Target, an IclR family transcriptional regulator domain-containing protein from Bradyrhizobium: MAIAETKERREGMAGLAKGLAIIEAFSVHPVMSVADAARASGATRAAARRCLLTLVELNYLELSGRDFRPLPRLRRLGGMMSKRDKLVQIAQPLLERARDEVAESVSLAVLDDNQSLFIARAQAEHYVQTGVRVGAYLPLYCSATGRILLGHHTDDEITRRLSQQQMSARSPRTLTTIPDVLSAIRTAAKNGYAISDEELAPGIRSMAVPVLAPNGDIVAAVSVSAATARVKVSDLRKRLLPVLLNCANQIAQPLNELR

Starting design, a 92-residue minibinder: MSPLLEMVKELIKYVAEARKNIDEDNEIKIRFAINDMLIDAIRQAVSEDNDEVFQKLVKLLMKVQKIKSLKEYLEELLKKLKEIREIAEKQQ

Backbone model:
């Protein structure tokens, strides 16, 4: 590693650090001027102004006169993380029970950044590991969780989301066109579960079901991922599906009491 | 009669009583009790290799979650469960 940073690289890193400090300051100071943000972040007024105006451009803040205020996009960052933490706390022991019952890895995913984000997992012990780690993303178009998470979106919204990404074949079975993926999402919504049979990768088979709020909103997806050599498609529907439905139902119960 | 048919009949009784005495204050508890009973019936349908009733119970569970009115929820449940009971009775 070089012993010195260039001026350009050092300023970029410092600019990001100062921008994050300004964002965090809004948790304490709901309305800030440029001067306020500079004080809160340790930035010069010029740097704070650039950060604040960038955040306005990205729809995180609004500017009225000299005052910068959070928009819903910024406020939801903190709320989503707190809600996500509670969801993980509720889900983890229930995922572990489901894993013990089916002897396969069971995970929880949410819709985030137009992808399927895995936020909790109960790992099963097998020589061949399946599924993804907590904190990882899967594409919506080829994952069972993605098909579930999009299940209540309109055709136009689904089409818009899918058109913003490249739908590359990840196996010979991957659906790579919007009409085919949309049809799979609609089938999953009708059936109450989704199957991805070697569509994410050869040798991997998965199933997902929705976690439903009392108003019918999909707040998460519970999934199982297994090697095709170990788990048949008929096993997914007959043996695994009832366990996933029970797990999802039990996760949903405590969430309703948080309202 | 089969255990599955017994479970469907018990679920019908529960839903009919809940519809008769609409208790909005306990709506969430009623919904989760019905979900538990539906999931038990789904497991029994698998145990009996009853794919037709299995599919109908899973679809019913998912469909009724979208119904916001407790009265309409219980009415749709009762209607569909009676249809499922008829199917299970004919399979005897």
């Amino acid at each position: 590693m070089a012993i010195a940073e260039t001026k350009e690289r050092r300023e970029g890193m410092a600019g990001l650090a100062k921008g994050l400090a300004i964002i965090e300051a809004f948790s304490v100071h709901p309305v800030m001027s440029v001067a306020d943000a500079a004080r809160a972040s340790g930035a010069t007024r010029a740097a704070a102004r650039r950060c604040l105006l960038t955040l306005v451009e990205l729809n995180y803040l609004e500017l009225s006169g000299r005052d910068f205020r959070p928009l819903p996009r910024l406020r939801r960052l903190g709320g989503m993380m707190s809600k996500r933490d509670k969801l993980v706390q509720i889900a983890q022991p229930l995922l572990e029970r489901a894993r013990d019952e089916v002897a396969e890895s069971v995970s929880l995913a949410v819709l985030d950044d137009n992808q399927s984000l895995f936020i909790a997992r109960a790992q099963a012990e097998h020589y061949v590991q399946t599924g993804v780690r907590v904190g990882a993303y899967l594409p919506l178009y080829c994952s069972a969780t993605g098909r579930i998470l999009l299940g209540h979106h309109t055709d136009d919204e689904i089409t818009r989301r899918l058109s913003q990404q490249q739908m590359s074949a990840r196996s010979p079975r991957t659906l790579t066109t919007i009409p085919d993926v949309l049809s799979a999402i609609r089938t999953a919504a009708k059936n109450g579960y989704a199957i991805s049979d070697e569509e994410l990768a050869p040798g991997i088979r998965s199933m997902a079901v929705p976690v439903l709020a009392p108003n019918g909103d999909i707040v998460a997806a519970v999934s199982v991922s297994a090697a095709t050599a170990r788990v048949k498609v008929s096993d997914l529907r007959k043996r695994l599906l009832p366990v996933l439905l029970n797990c999802a139902n039990q996760i949903a119960q405590p969430l309703n009491e948080l309202r | 009669m089969s255990p599955l048919l017994e479970m469907v009949k018990e679920l019908i009784k529960y839903v009919a009583e809940a519809r008769k005495n609409i208790d909005e204050d306990n709506e969430i508890k009623i919904r989760f009790a019905i979900n538990d009973m539906l999931i038990d019936a789904i497991r029994q349908a698998v145990s009996e290799d009853n794919d037709e009733v299995f599919q109908k119970l899973v679809k019913l569970l998912m469909k009724v979650q979208k119904i916001k009115s407790l009265k309409e929820y219980l009415e749709e449940l009762l209607k569909k469960l009676k249809e499922i009971r008829e199917i299970a009775e004919k399979q005897q």

The site centered on the target's helical stretch from K238 to N256, which offered a positive charge at one end, nonpolar side chains such as L241 and P242, and then a run of amides. Binder helix 2 lay along it and reached target E101, while helix 3 extended toward target G192 and L212. Below, residues numbered up to 92 are the binder's, and all higher numbers are the target's.

All structures and outcomes were computed, so statements about binding reflect the predicted quality of the interface and were never checked by experiment. Each variant was made from, and compared with, the best design so far, called the reference.

## Variant 1: I42E/R43M/D51F

In the starting design, I42 rested against target P242, while R43 and D51 formed salt bridges with E101 and K238, respectively. Predicted binding deteriorated after I42E/R43M/D51F, and the starting design remained the reference. The variant could not be placed reliably on the target. Removing both bridges and putting a charge at a nonpolar contact were plausible causes, but their effects could not be separated.

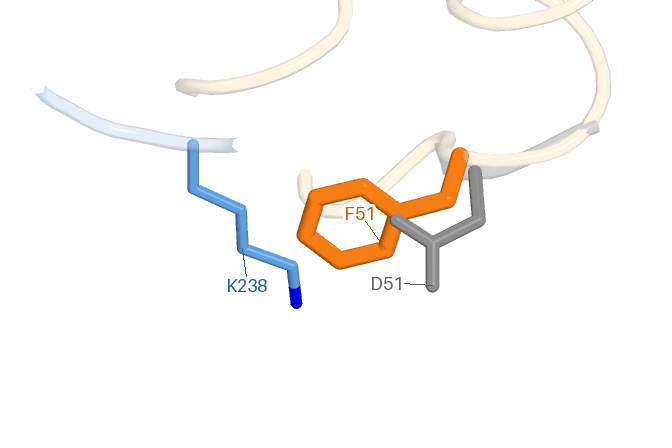
D51F beside target K238, with the variant laid onto the earlier design's pose, the old side chain in gray, the new one in orange and the target in blue. Dashes in these pictures mark polar contacts in a single prediction; the description keeps to bonds found in a majority of the models.

## Variant 2: L61Y/K66R

On helix 3, L61 had no lasting contact with the target, and K66 lay against H152. L61Y/K66R was predicted to make the design bind better, and it became the reference. Y61 reached target L245 and R66 kept the H152 contact, although I28 lost touch with N256. The larger aromatic ring may have filled a gap at the interface, but neither replacement was tested alone.

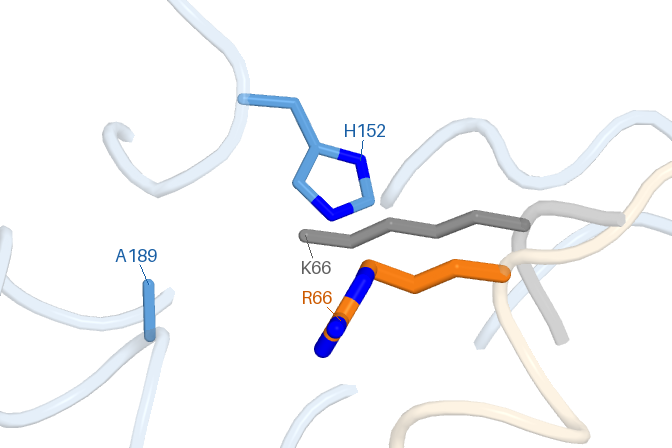
K66R with target H152 and A189.

## Variant 3: Q55H

Q55, on helix 3, only grazed target R237. Against the reference, Q55H was predicted to leave binding about the same, and it was not kept. H55 found no consistent partner, so the replacement probably removed little and added little.

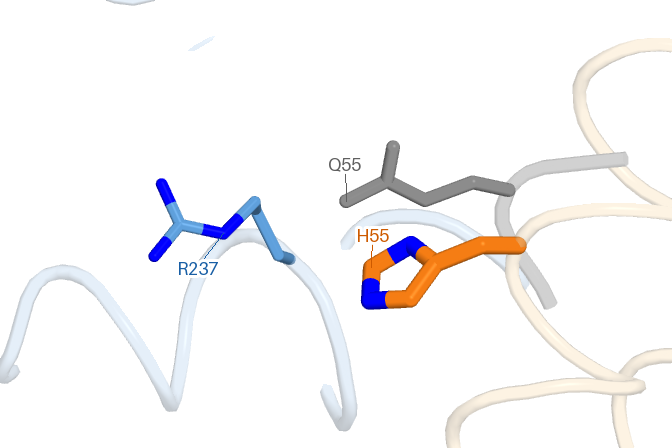
Q55H near target R237.

## Variant 4: N35Q

N35, on helix 2, formed a hydrogen bond with target N249. Predicted affinity with N35Q improved over the reference, and the replacement was carried forward. Q35 bonded to the same partner, so the contacts alone did not explain the gain. Its extra methylene may have let the amide meet N249 with better geometry.

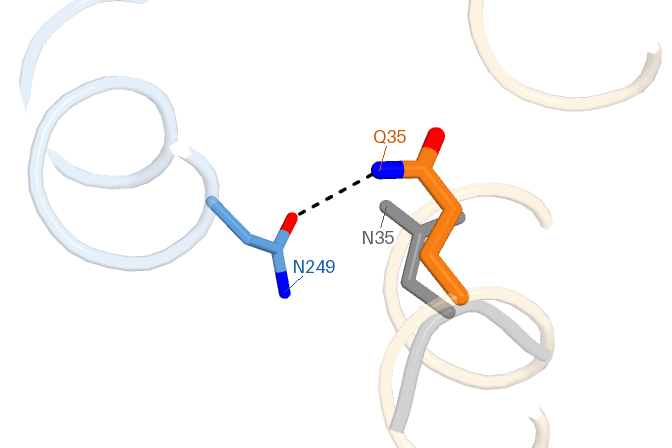
N35Q with target N249.

## Variant 5: D49N/F54Y/Y61D

Loop residue D49 formed a salt bridge with target K238. On helix 3, F54 brushed R237, L241 and P242, and Y61 sat against L245. When D49N/F54Y/Y61D was introduced, the modelled complex was far weaker, and the variant was dropped.

The binder shifted on the target. N49 had no stable partner, Y54 hydrogen-bonded to the N191 backbone and touched Y193 and L241, and D61 bonded to N249, which lost its bonds to Q35 and D36. The new contacts apparently did not make up for the lost salt bridge, aromatic contact and helix 2 hydrogen bonds.

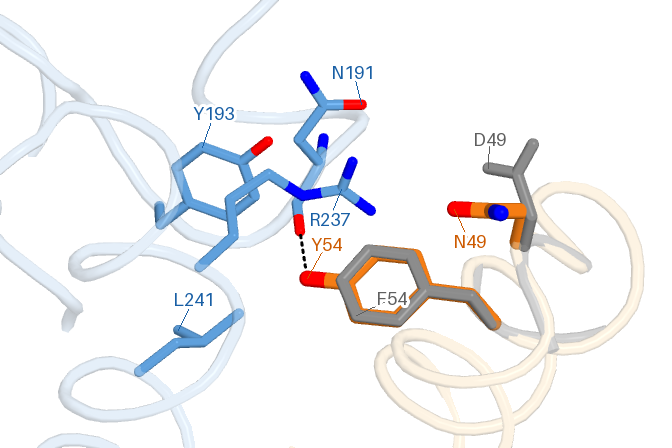
F54Y and D49N with target N191, Y193, R237 and L241, the old binder laid onto the new pose.

## Variant 6: E10D/S47K/Q55D

E10, S47 and Q55, on helices 1, 2 and 3, made no persistent contact with the target. Computed binding improved after E10D/S47K/Q55D, and all three entered the reference. D55 formed a salt bridge with target R237, and F54 settled against the same arginine, while D10 and K47 stayed off the interface. The acid was the likeliest contributor, since it offered R237 a charge that glutamine and histidine could not, though no variant isolated it.

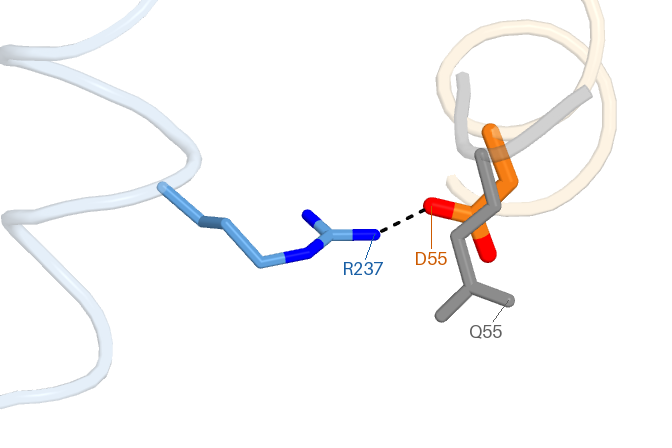
Q55D with target R237.

## Variant 7: F32I/R43F

On helix 2, F32 lay across target N249, A252, Q253 and N256, while R43 paired with E101 and touched N246. F32I/R43F was predicted to make the design bind far worse, and the reference stood. I32 reached only Q253. F43 met P242, V243 and N246 but could form no salt bridge, and Q35 lost its bond to N249. A small branched side chain probably could not cover the surface that the flat ring had, and losing the charge pair may have added to the cost.

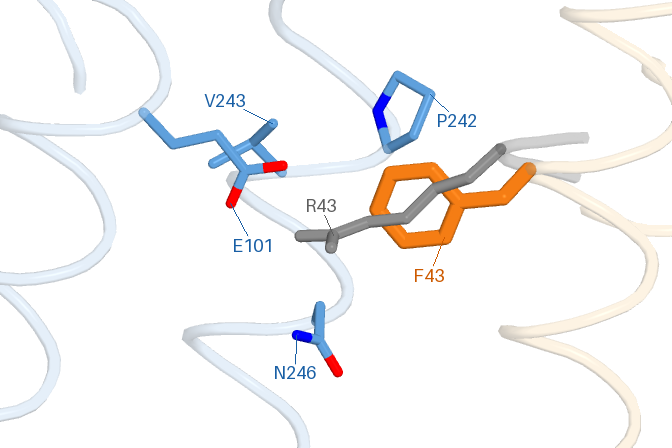
R43F with target E101, P242, V243 and N246.

## Variant 8: R19Q

R19, on helix 1, had no regular partner on the target. Compared with the reference, R19Q was expected to leave binding essentially unchanged, and it was not adopted. Q19 had no partner either, which suggested that the position lay outside the interface.

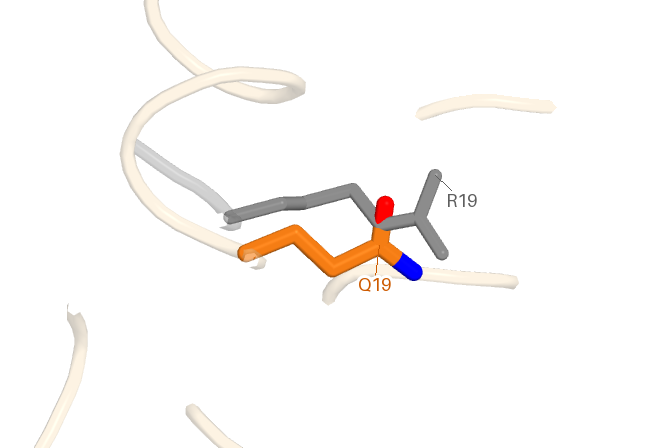
R19Q, with no target residue near enough to be drawn.

## Variant 9: F32Y/R43H/F54Y

F32 covered its patch from target N249 to N256, R43 engaged E101 and N246, and F54 leaned on R237. Predicted affinity with F32Y/R43H/F54Y fell far below that of the reference, which was retained. Y32 kept only Q253 and N256, H43 touched P242 in place of arginine's partners, and Y54 bonded to the R237 backbone and met P242. Histidine was probably too short and too weakly charged to pair with E101, and the added hydroxyl at position 32 may have displaced the ring.

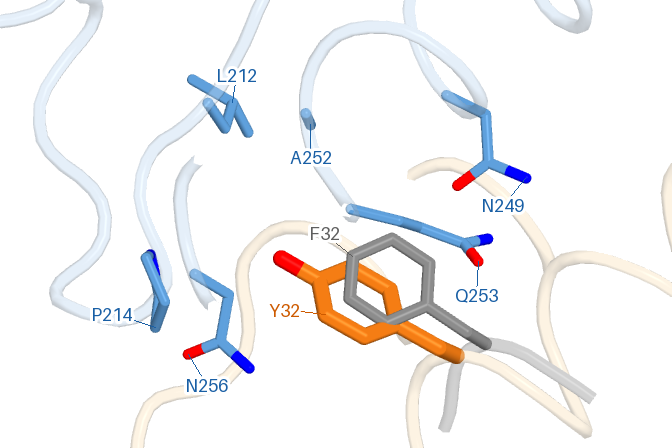
F32Y among target residues including N249, A252, Q253 and N256.

## Variant 10: R31K/D36Y/S69D

D36, on helix 2, hydrogen-bonded to target N249 and Q253. R31 on the same helix and S69 in a loop had no sustained contacts. With R31K/D36Y/S69D, the modelled complex was tighter, and this variant became the reference.

Y36 kept a bond to Q253 and lay against N249 and Q250, whereas K31 and D69 remained uninvolved. Nearby contacts rearranged: Q35 rested against N249, I39 moved from N249 to L245, F54 gained K238, and R43 left N246. Tyrosine may have helped by covering more surface while still offering a polar tip, although it was not tested alone.

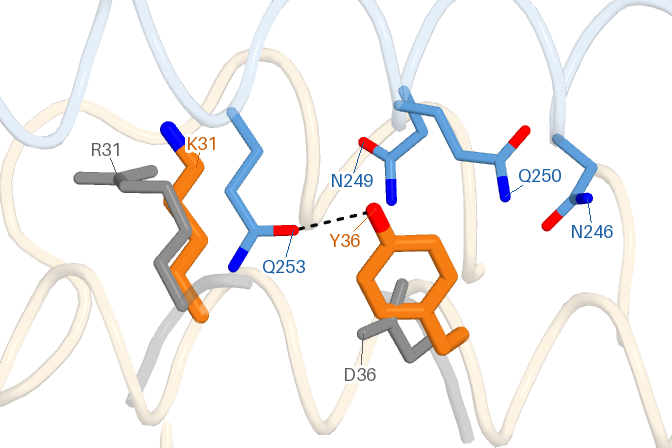
D36Y and R31K with target N246, N249, Q250 and Q253.

## Variant 11: E24M/Q35N/D51F

Loop residue E24 was off the interface, Q35 both touched and bonded to target N249, and D51 paired with K238. Modelled binding worsened after E24M/Q35N/D51F, so none was kept. M24 gained no partner, N35 still engaged N249, and F51 lay against K238 without a charge to pair with it. F54 lost K238, and R66 lost a hydrogen bond to the K190 backbone. Both the missing salt bridge and the reversal of N35Q, which had been favored on its own, probably contributed.

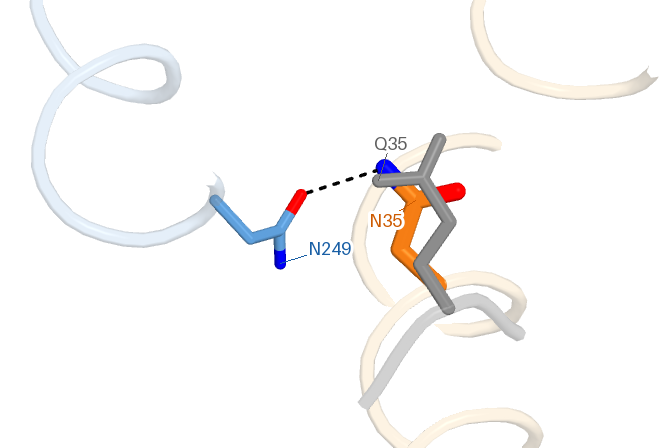
Q35N with target N249.

## Variant 12: F32Y/D55G/R66I

F32 spanned target N249, A252, Q253 and N256, D55 paired with R237, and R66 hydrogen-bonded to the backbone of A189 and K190. The prediction was that F32Y/D55G/R66I made the design bind far worse, and it was discarded. No dependable binding arrangement emerged. Glycine and isoleucine lacked the groups needed for the old polar contacts, and glycine may also have loosened helix 3, so the share due to F32Y was unclear.

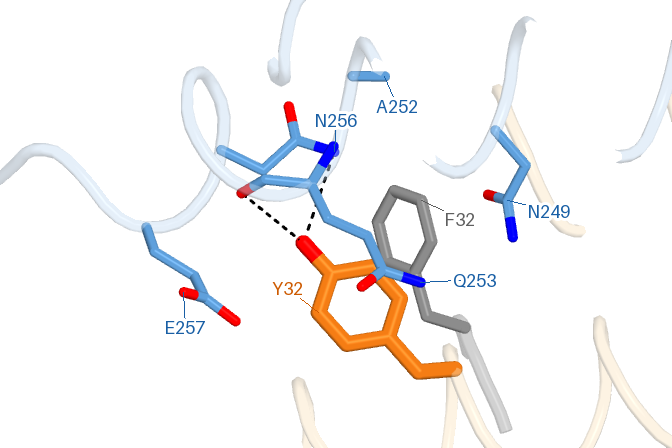
F32Y with target N249, A252, Q253, N256 and E257.

## Variant 13: F32W/D51L/R66Q

F32 and R66 held the same contacts as before, and D51 bridged to target K238. Against the reference, F32W/D51L/R66Q was predicted to give a far poorer binder, and it was set aside. Its position on the target was too uncertain to assign contacts. Tryptophan may have been too bulky for the patch, leucine could not pair with K238, and glutamine may have fallen short of the target backbone.

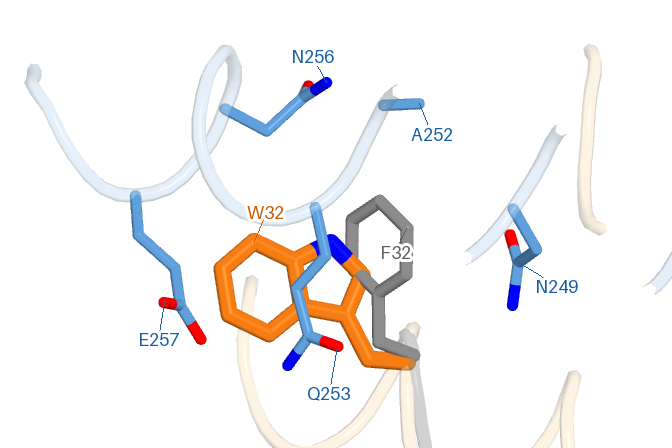
F32W with target N249, A252, Q253, N256 and E257, the variant laid onto the earlier design's pose.

## Variant 14: E24K/Y36D/D55Q

E24 had no fixed partner, Y36 lay on target N249 and Q250 and bonded to Q253, and D55 bridged to R237. Computed affinity with E24K/Y36D/D55Q declined steeply, leaving the reference in place. D36 bonded to N249 and Q253, but neither K24 nor Q55 engaged the target. F32 and Q35 no longer rested against N249, I39 traded L245 for N249, and I28 gained P214. Undoing D36Y and Q55D together suggested that at least one of them mattered, without showing which.

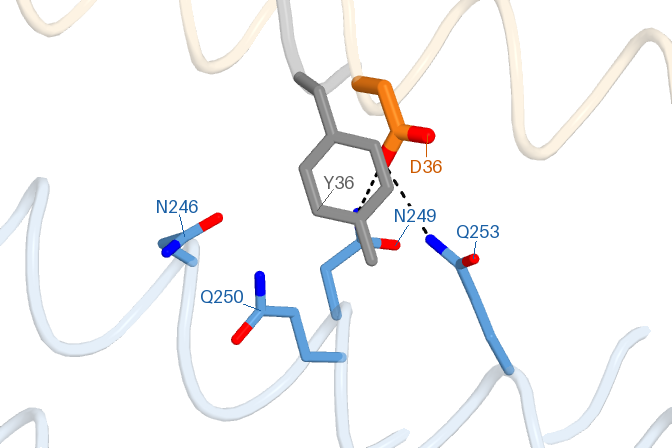
Y36D with target N246, N249, Q250 and Q253.

## Variant 15: F32V/R43K/R66P

F32 covered the patch around target A252, R43 paired with E101, and R66 held the backbone of A189 and K190. When F32V/R43K/R66P was introduced, the predicted complex was much weaker, and the variant was rejected.

V32 only skimmed Q253, K43 touched P242 instead of E101, and P66 met L212. Q35 lost N249 and I28 lost N256, while new contacts formed between D51 and R237, F54 and L241, and K68 and N215. Valine was probably too small, lysine did not reproduce arginine's bridge despite its charge, and proline may have distorted helix 3.

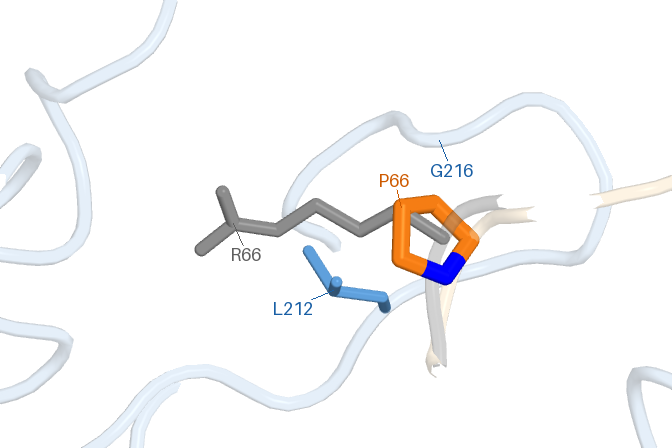
R66P with target L212 and G216, the old binder laid onto the new pose.

## Final design

The best design was variant 10, which carried E10D/R31K/N35Q/D36Y/S47K/Q55D/L61Y/K66R/S69D. It was predicted to bind far better than the starting design, and its interface was modelled with confidence.

Final sequence: MSPLLEMVKDLIKYVAEARKNIDEDNEIKIKFAIQYMLIDAIRQAVKEDNDEVFDKLVKLYMKVQRIKDLKEYLEELLKKLKEIREIAEKQQ

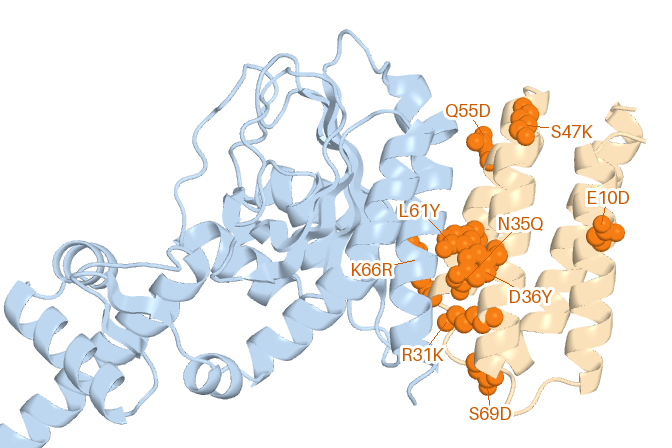
The whole final complex, with the target in pale blue, the binder in pale orange and side chains that differ from the start as orange spheres.

## What the predictions favored

Along the target's amide-rich stretch from N249 to N256, the predictions favored phenylalanine at binder position 32, glutamine at 35 and tyrosine at 36, combining broad rings with hydrogen bonds. Only the preference at 35 was established by a single replacement, and the others were inferred from combinations.

Nonpolar contacts ran along both helices. I39, Y61 and M62 gathered around target L245, I42 met P242, and V46 and F54 lay against K238. Around them, the favored design matched the target's charges, with R43 facing E101 and aspartates at 51 and 55 facing K238 and R237, while the long side chain of R66 reached the backbone of A189 and K190. Positions 10, 19, 24, 31, 47 and 69 showed no direct role.

Every variant that replaced F32 or removed a salt bridge was predicted to bind worse, although each carried other replacements too. The predictions therefore favored keeping that ring and those charges, and avoiding hydrophobic residues at 43 and 51, aspartate at 36 or 61, and shorter, uncharged or helix-breaking residues at 66.